Biochemist: The target is a UPF0033 domain-containing protein from Pseudomonadota: MGLFGGKKQTATPATASQVALDDGRSVNVDEWVDCLGDSCPRPQLMTKKALGKAASGQIVGVKIDNPTSYEAVLAMLPELGGTLLGSPKGERGWQVVIRRN

The starting nanobody, numbered sequentially, is: QVQLQESGGGLVQAGGSLRLSCAASGRSIIFYVMGWYRQAPGKERELVATIRPSGSTKYADSVRGRFTIARDNAKNTVYLQMNSLNPEDTAVYYCNAKALGYIEPESYDYWGQGTQVTVSS

The predicted pose of the binder on its target:
Amino acid sequence: MGLFGGKKQTATPATASQVALDDGRSVNVDEWVDCLGDSCPRPQLMTKKALGKAASGQIVGVKIDNPTSYEAVLAMLPELGGTLLGSPKGERGWQVVIRRN
Amino acid sequence: QVQLQESGGGLVQAGGSLRLSCAASGRSIIFYVMGWYRQAPGKERELVATIRPSGSTKYADSVRGRFTIARDNAKNTVYLQMNSLNPEDTAVYYCNAKALGYIEPESYDYWGQGTQVTVSS
């Protein structure tokens, strides 16, 4: 599983994987985690699980609509080895966009 | 290790308005509960307003309805819009960042140097 695998692909399944960040960048999310309607601790646990499975450089997006869970996930990211790229609002709540270090 | 720099203070007549800015560097403010505190001569430092990463705000009773805290994550800056100022608002205003949980052990609060607001009657 190489760092350059995604750049050699010629076809993209493109099911709404791209997210516009607040700073004007657009990123493609490799894995979505749906935590809408969840309370603590499920968003934290699911985020940890997804980051643990992701390869370095992969982008994980987490959909969260509970404010307490959103803040808890943000607080965990350094310890989980994730870099926050942004957390733009979605249709509901936040789309927390994280690059696996 | 966030560093905070306040600006926008000054002398203003009662009934006037000012907007304070707090520019942060070193770390993104999205990881902090950001706040404004003030200290008048001879008084203890007191909370004015806070804003959480979620956008939830809290205000001191003395400023509710007159002051508005806002954050701009892309500019890494927090603002305090102060309207209907009165002489009792005269103080040094300090920006504060309080880390969320595991971000920075042992050092919860970071403070700016302060900006003077003076409201004359």

Structural biologist: None of these binders has been made or tested; all structures and binding effects are predictions.

Biochemist: The binder's R52, in CDR2, forms a salt bridge with target E71. Does R52→K improve affinity?

Structural biologist: No, predicted affinity drops sharply, and no reliable binding pose emerges. Lysine keeps the charge, so arginine's reach and broad guanidinium group probably matter.

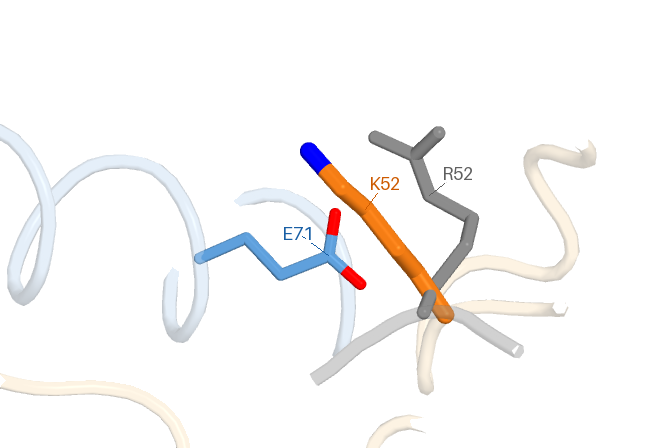
R52→K beside target E71, with the old side chain gray, the new one orange and the target blue. Throughout, dashed lines are the polar contacts of just the one model drawn; the discussion ignores those that don't recur across predictions.

Biochemist: In CDR1, I30 rests against target L74 and L84. Where does I30→L land relative to the parent sequence?

Structural biologist: Above it in predicted binding, so the change is kept. Leucine holds on to L84 but leaves L74. Its different branching may suit this hydrophobic patch, though the contacts alone don't explain the gain.

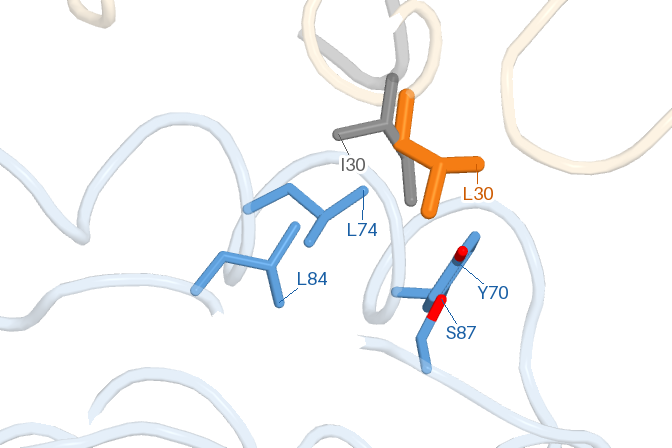
I30→L with target Y70, L74, L84 and S87.

Biochemist: S54 in CDR2 nestles against target P67, E71 and W94, hydrogen-bonding to E71 through both backbone and side chain. Would S54→F bind better or worse?

Structural biologist: Far worse, by prediction, with no convincing pose. The ring is probably too large for the space serine occupies.

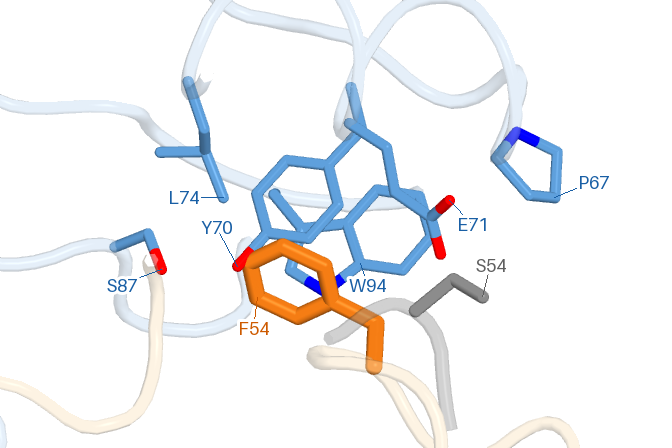
S54→F laid onto the parent's pose, among target P67, Y70, E71 and W94.

Biochemist: In CDR3, A99 has no steady contact, while I103 touches target A75. Does A99→P + I103→V raise affinity?

Structural biologist: Yes, predicted affinity improves, and this becomes the parent sequence. Neither new residue touches the target consistently, so contacts offer no explanation. Proline might stiffen the loop, but the two effects can't be separated.

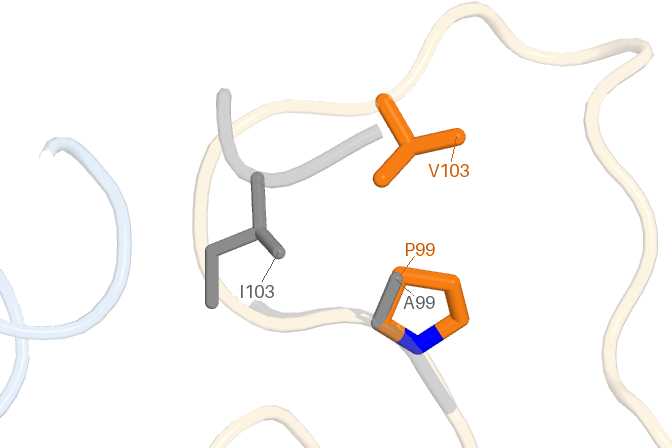
A99→P + I103→V, with the old binder laid onto the new pose.

Biochemist: Binder L30 touches target L84, and S54 offers its hydroxyl to target E71. Where does L30→I + S54→A land?

Structural biologist: On par in the predictions, so the parent sequence stays. I30 touches target L74 and L84. A54 keeps serine's packing and backbone hydrogen bond and adds target Y70, suggesting the hydroxyl is dispensable. Elsewhere, binder L100 gains target A75, while binder F31 loses target P78.

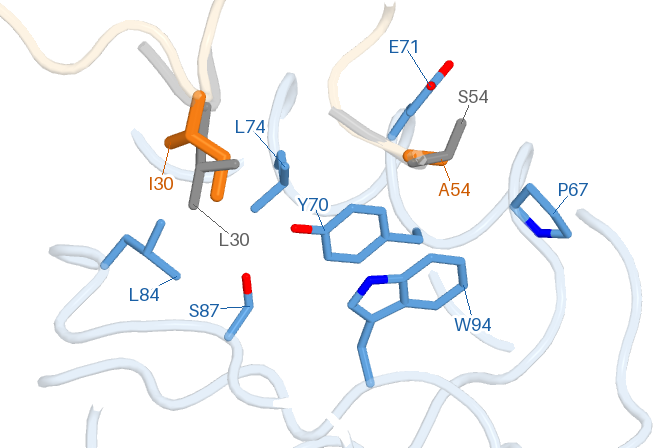
L30→I + S54→A with target P67, Y70, E71, L74, L84 and W94.

Biochemist: Binder R52 and S54 both engage target E71. Would R52→H + S54→N bind better or worse than the parent sequence?

Structural biologist: Worse, as modelled, and in a different pose. H52 hydrogen-bonds to target D22 and touches G86, while N54 meets target L84 and bonds to the backbone of L85. These contacts apparently don't make up for those lost with E71.

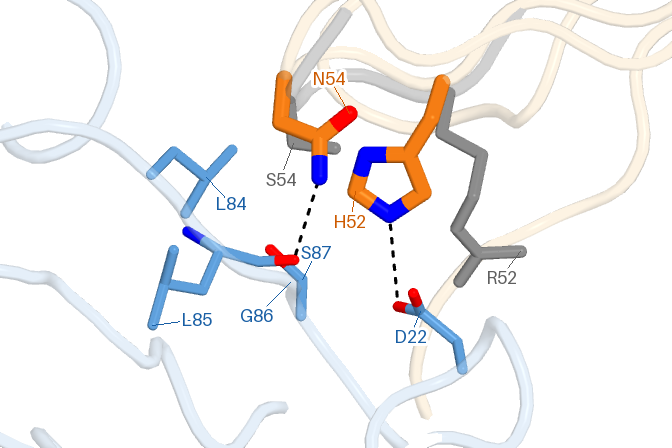
R52→H + S54→N near target D22, L84, L85 and G86, with the old binder laid onto the new pose.

Biochemist: F31 in CDR1 lies against target L74, P78 and L84, and S54 against target P67, E71 and W94. Does F31→I + S54→W improve affinity?

Structural biologist: No, computed affinity falls steeply, and the binder can't be placed with confidence. Tryptophan probably crowds the site, as suspected for phenylalanine at 54, though I31 may contribute.

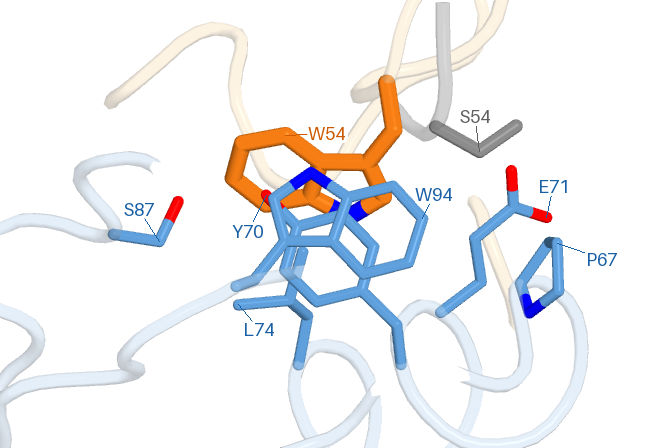
S54→W laid onto the parent's pose, among target P67, Y70, E71 and W94.

Biochemist: Back to binder L30, against target L84. Where does L30→I alone land?

Structural biologist: Below the parent sequence in predicted binding. Isoleucine regains target L74, but binder F31 loses target P78, so it may disturb its neighbor. Since the same change breaks even alongside S54→A, alanine seems to offer some compensation.

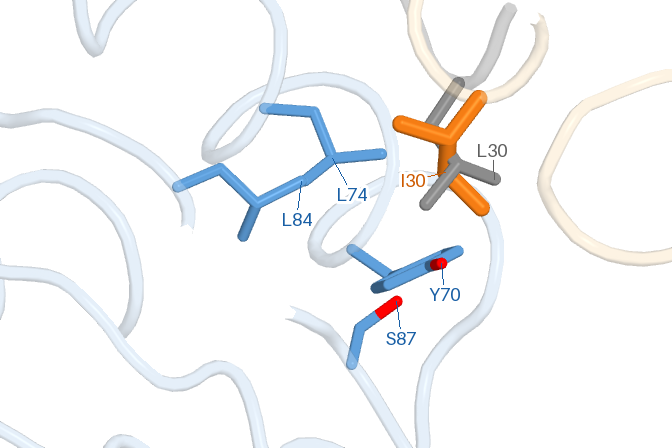
L30→I with target Y70, L74, L84 and S87.

Biochemist: P53 in CDR2 leans on target E71. Would P53→M bind better or worse?

Structural biologist: Much worse, the prediction says, with no dependable pose. Proline's ring restricts the backbone and may hold its neighbors, R52 and S54, facing E71. Flexible methionine would lack that restraint.

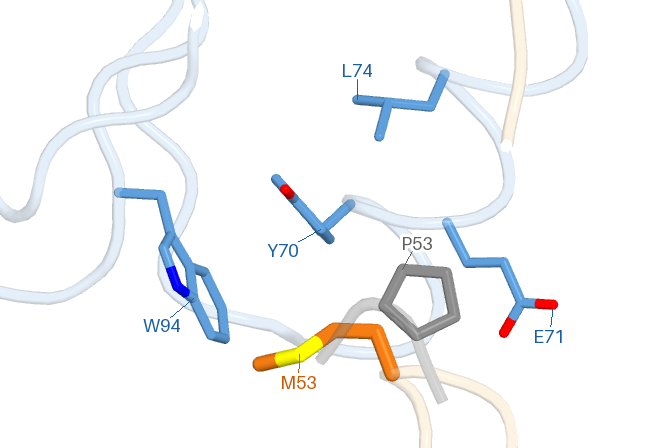
P53→M with target Y70, E71, L74 and W94.

Biochemist: Binder F31 spans target L74, P78 and L84. Does F31→L strengthen binding?

Structural biologist: Yes, predicted affinity improves, and the change joins the parent sequence. Leucine keeps only L84, but binder P53 now reaches target L74, and binder L100 reaches target A75. A smaller hydrophobic side chain may let the other loops settle closer.

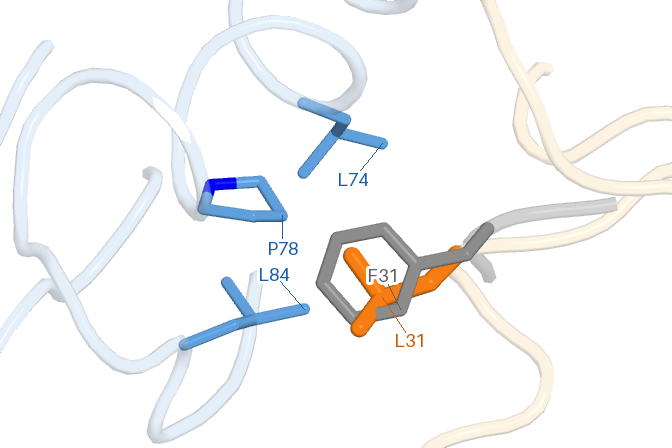
F31→L with target L74, P78 and L84.

Biochemist: P53 now touches target E71 and L74, while G101 in CDR3 just grazes target A75. Where does P53→L + G101→F land?

Structural biologist: Far below the parent sequence in predicted binding, without a credible pose. Losing proline could be enough, given the methionine mutant, but a bulky ring in place of glycine may also hurt.

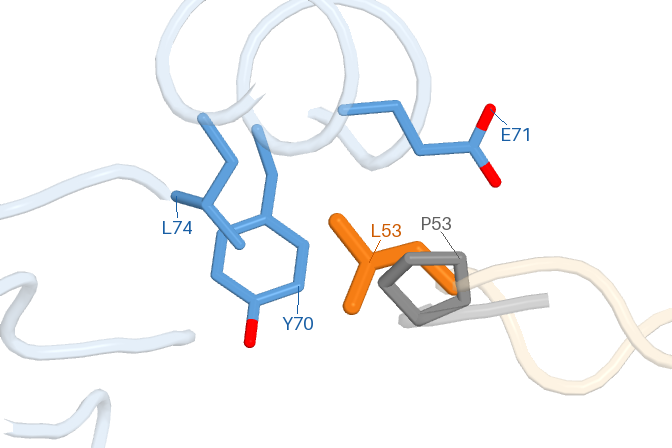
P53→L with target Y70, E71 and L74.

Biochemist: Would P53→G, removing the ring that meets target E71 and L74, bind better or worse?

Structural biologist: It is expected to bind far worse. Glycine only brushes target Y70 and E71. Excess bulk can't be the cause here, which points toward proline's shape and rigidity.

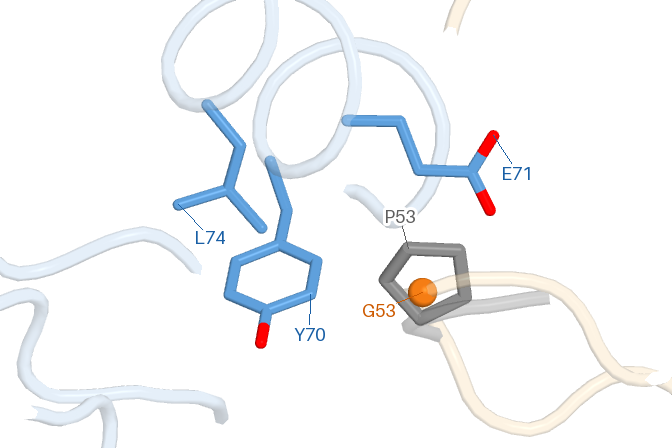
P53→G with target Y70, E71 and L74.

Biochemist: Binder L31 contacts target L84, and L100 in CDR3 covers target L74 and A75. Does L31→S + L100→G improve affinity?

Structural biologist: No, modelled affinity drops a long way. S31 shifts to target L74, and G100 hardly reaches A75. Binder L30 picks up target G86, but binder P53 loses L74. Removing both leucines probably buries less hydrophobic surface, though neither change is isolated.

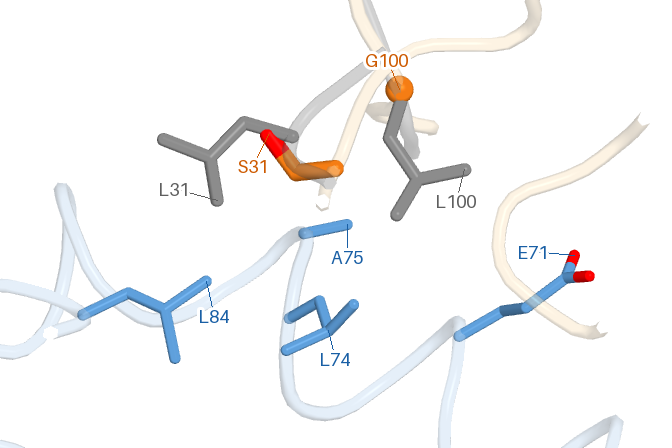
L31→S + L100→G with target E71, L74, A75 and L84.

Biochemist: Binder S54 still sits against target P67 and W94 and hydrogen-bonds to E71. Where does S54→Q land?

Structural biologist: Far below the parent sequence, by prediction. Glutamine touches target P67, Y70 and W94 but loses the bonds to E71. Binder R52 also stops packing against E71, and P53 against target L74. The longer side chain seems to push CDR2 out of place.

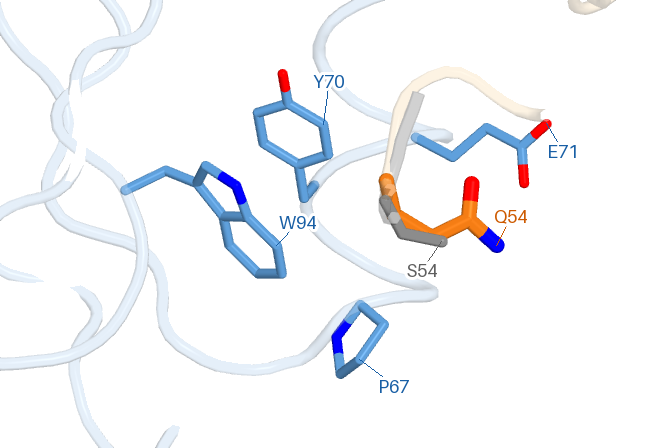
S54→Q with target P67, Y70, E71 and W94.

Biochemist: Would P53→F, an aromatic ring where proline meets target E71 and L74, bind better or worse?

Structural biologist: Predicted binding is far worse, and the pose is uncertain. Hydrophobicity apparently can't substitute for proline's geometry.

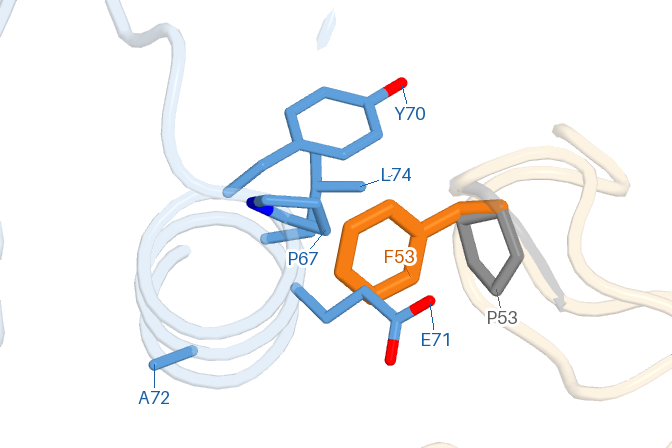
P53→F laid onto the parent's pose, near target P67, Y70, E71, A72 and L74.

Biochemist: Binder L31 touches target L84, and R52 pairs with target E71. Does L31→V + R52→L raise affinity?

Structural biologist: No, predicted affinity drops heavily, with no trustworthy pose. Leucine can't form the salt bridge, which is a likely cause, although the shorter valine may add to the loss.

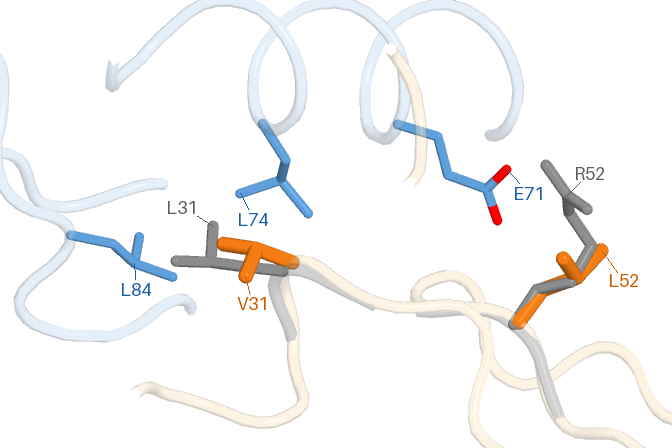
L31→V + R52→L laid onto the parent's pose, near target E71, L74 and L84.

Biochemist: Which mutant comes out best overall?

Structural biologist: The one carrying I30→L + F31→L + A99→P + I103→V. It has a confidently modelled interface and is predicted to bind far better than the starting nanobody: QVQLQESGGGLVQAGGSLRLSCAASGRSILLYVMGWYRQAPGKERELVATIRPSGSTKYADSVRGRFTIARDNAKNTVYLQMNSLNPEDTAVYYCNAKPLGYVEPESYDYWGQGTQVTVSS

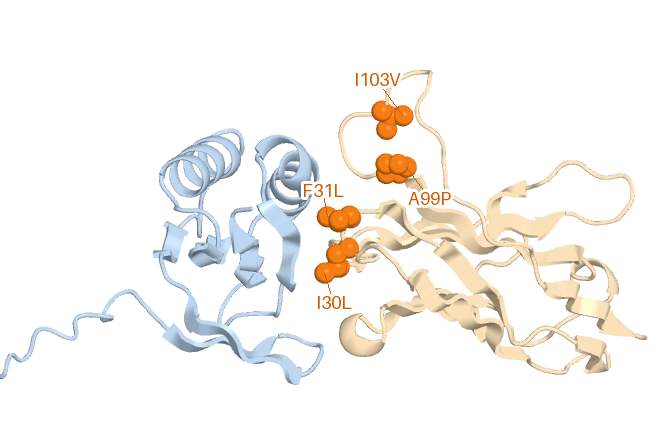
The final complex, with the target pale blue, the binder pale orange and the changed side chains as orange spheres.

Biochemist: So what does this target want from a binder?

Structural biologist: The predictions favor a CDR2 fitted closely around E71 on the target's helix. That means arginine at 52 for the salt bridge, proline at 53, and a small residue at 54 whose backbone can bond to E71. Serine serves there, and alanine appears tolerated, though it is seen only alongside another change.

They also favor leucines on the target's hydrophobic patch: binder 30 and 31 against L84 on a strand, and binder 100 against helical L74 and A75, though position 100 is never changed alone. In CDR3, P99 and V103 are favored as a pair despite making no steady contact. The binder's framework residues N73 and A74 touch target D22, but no mutant probes their importance.

The predictions argue against replacing R52, even with lysine, giving up proline at 53, putting a large side chain at 54, or stripping the leucines from 31 and 100 together. At 30 and 31, they prefer leucine even over side chains that touch more of the target.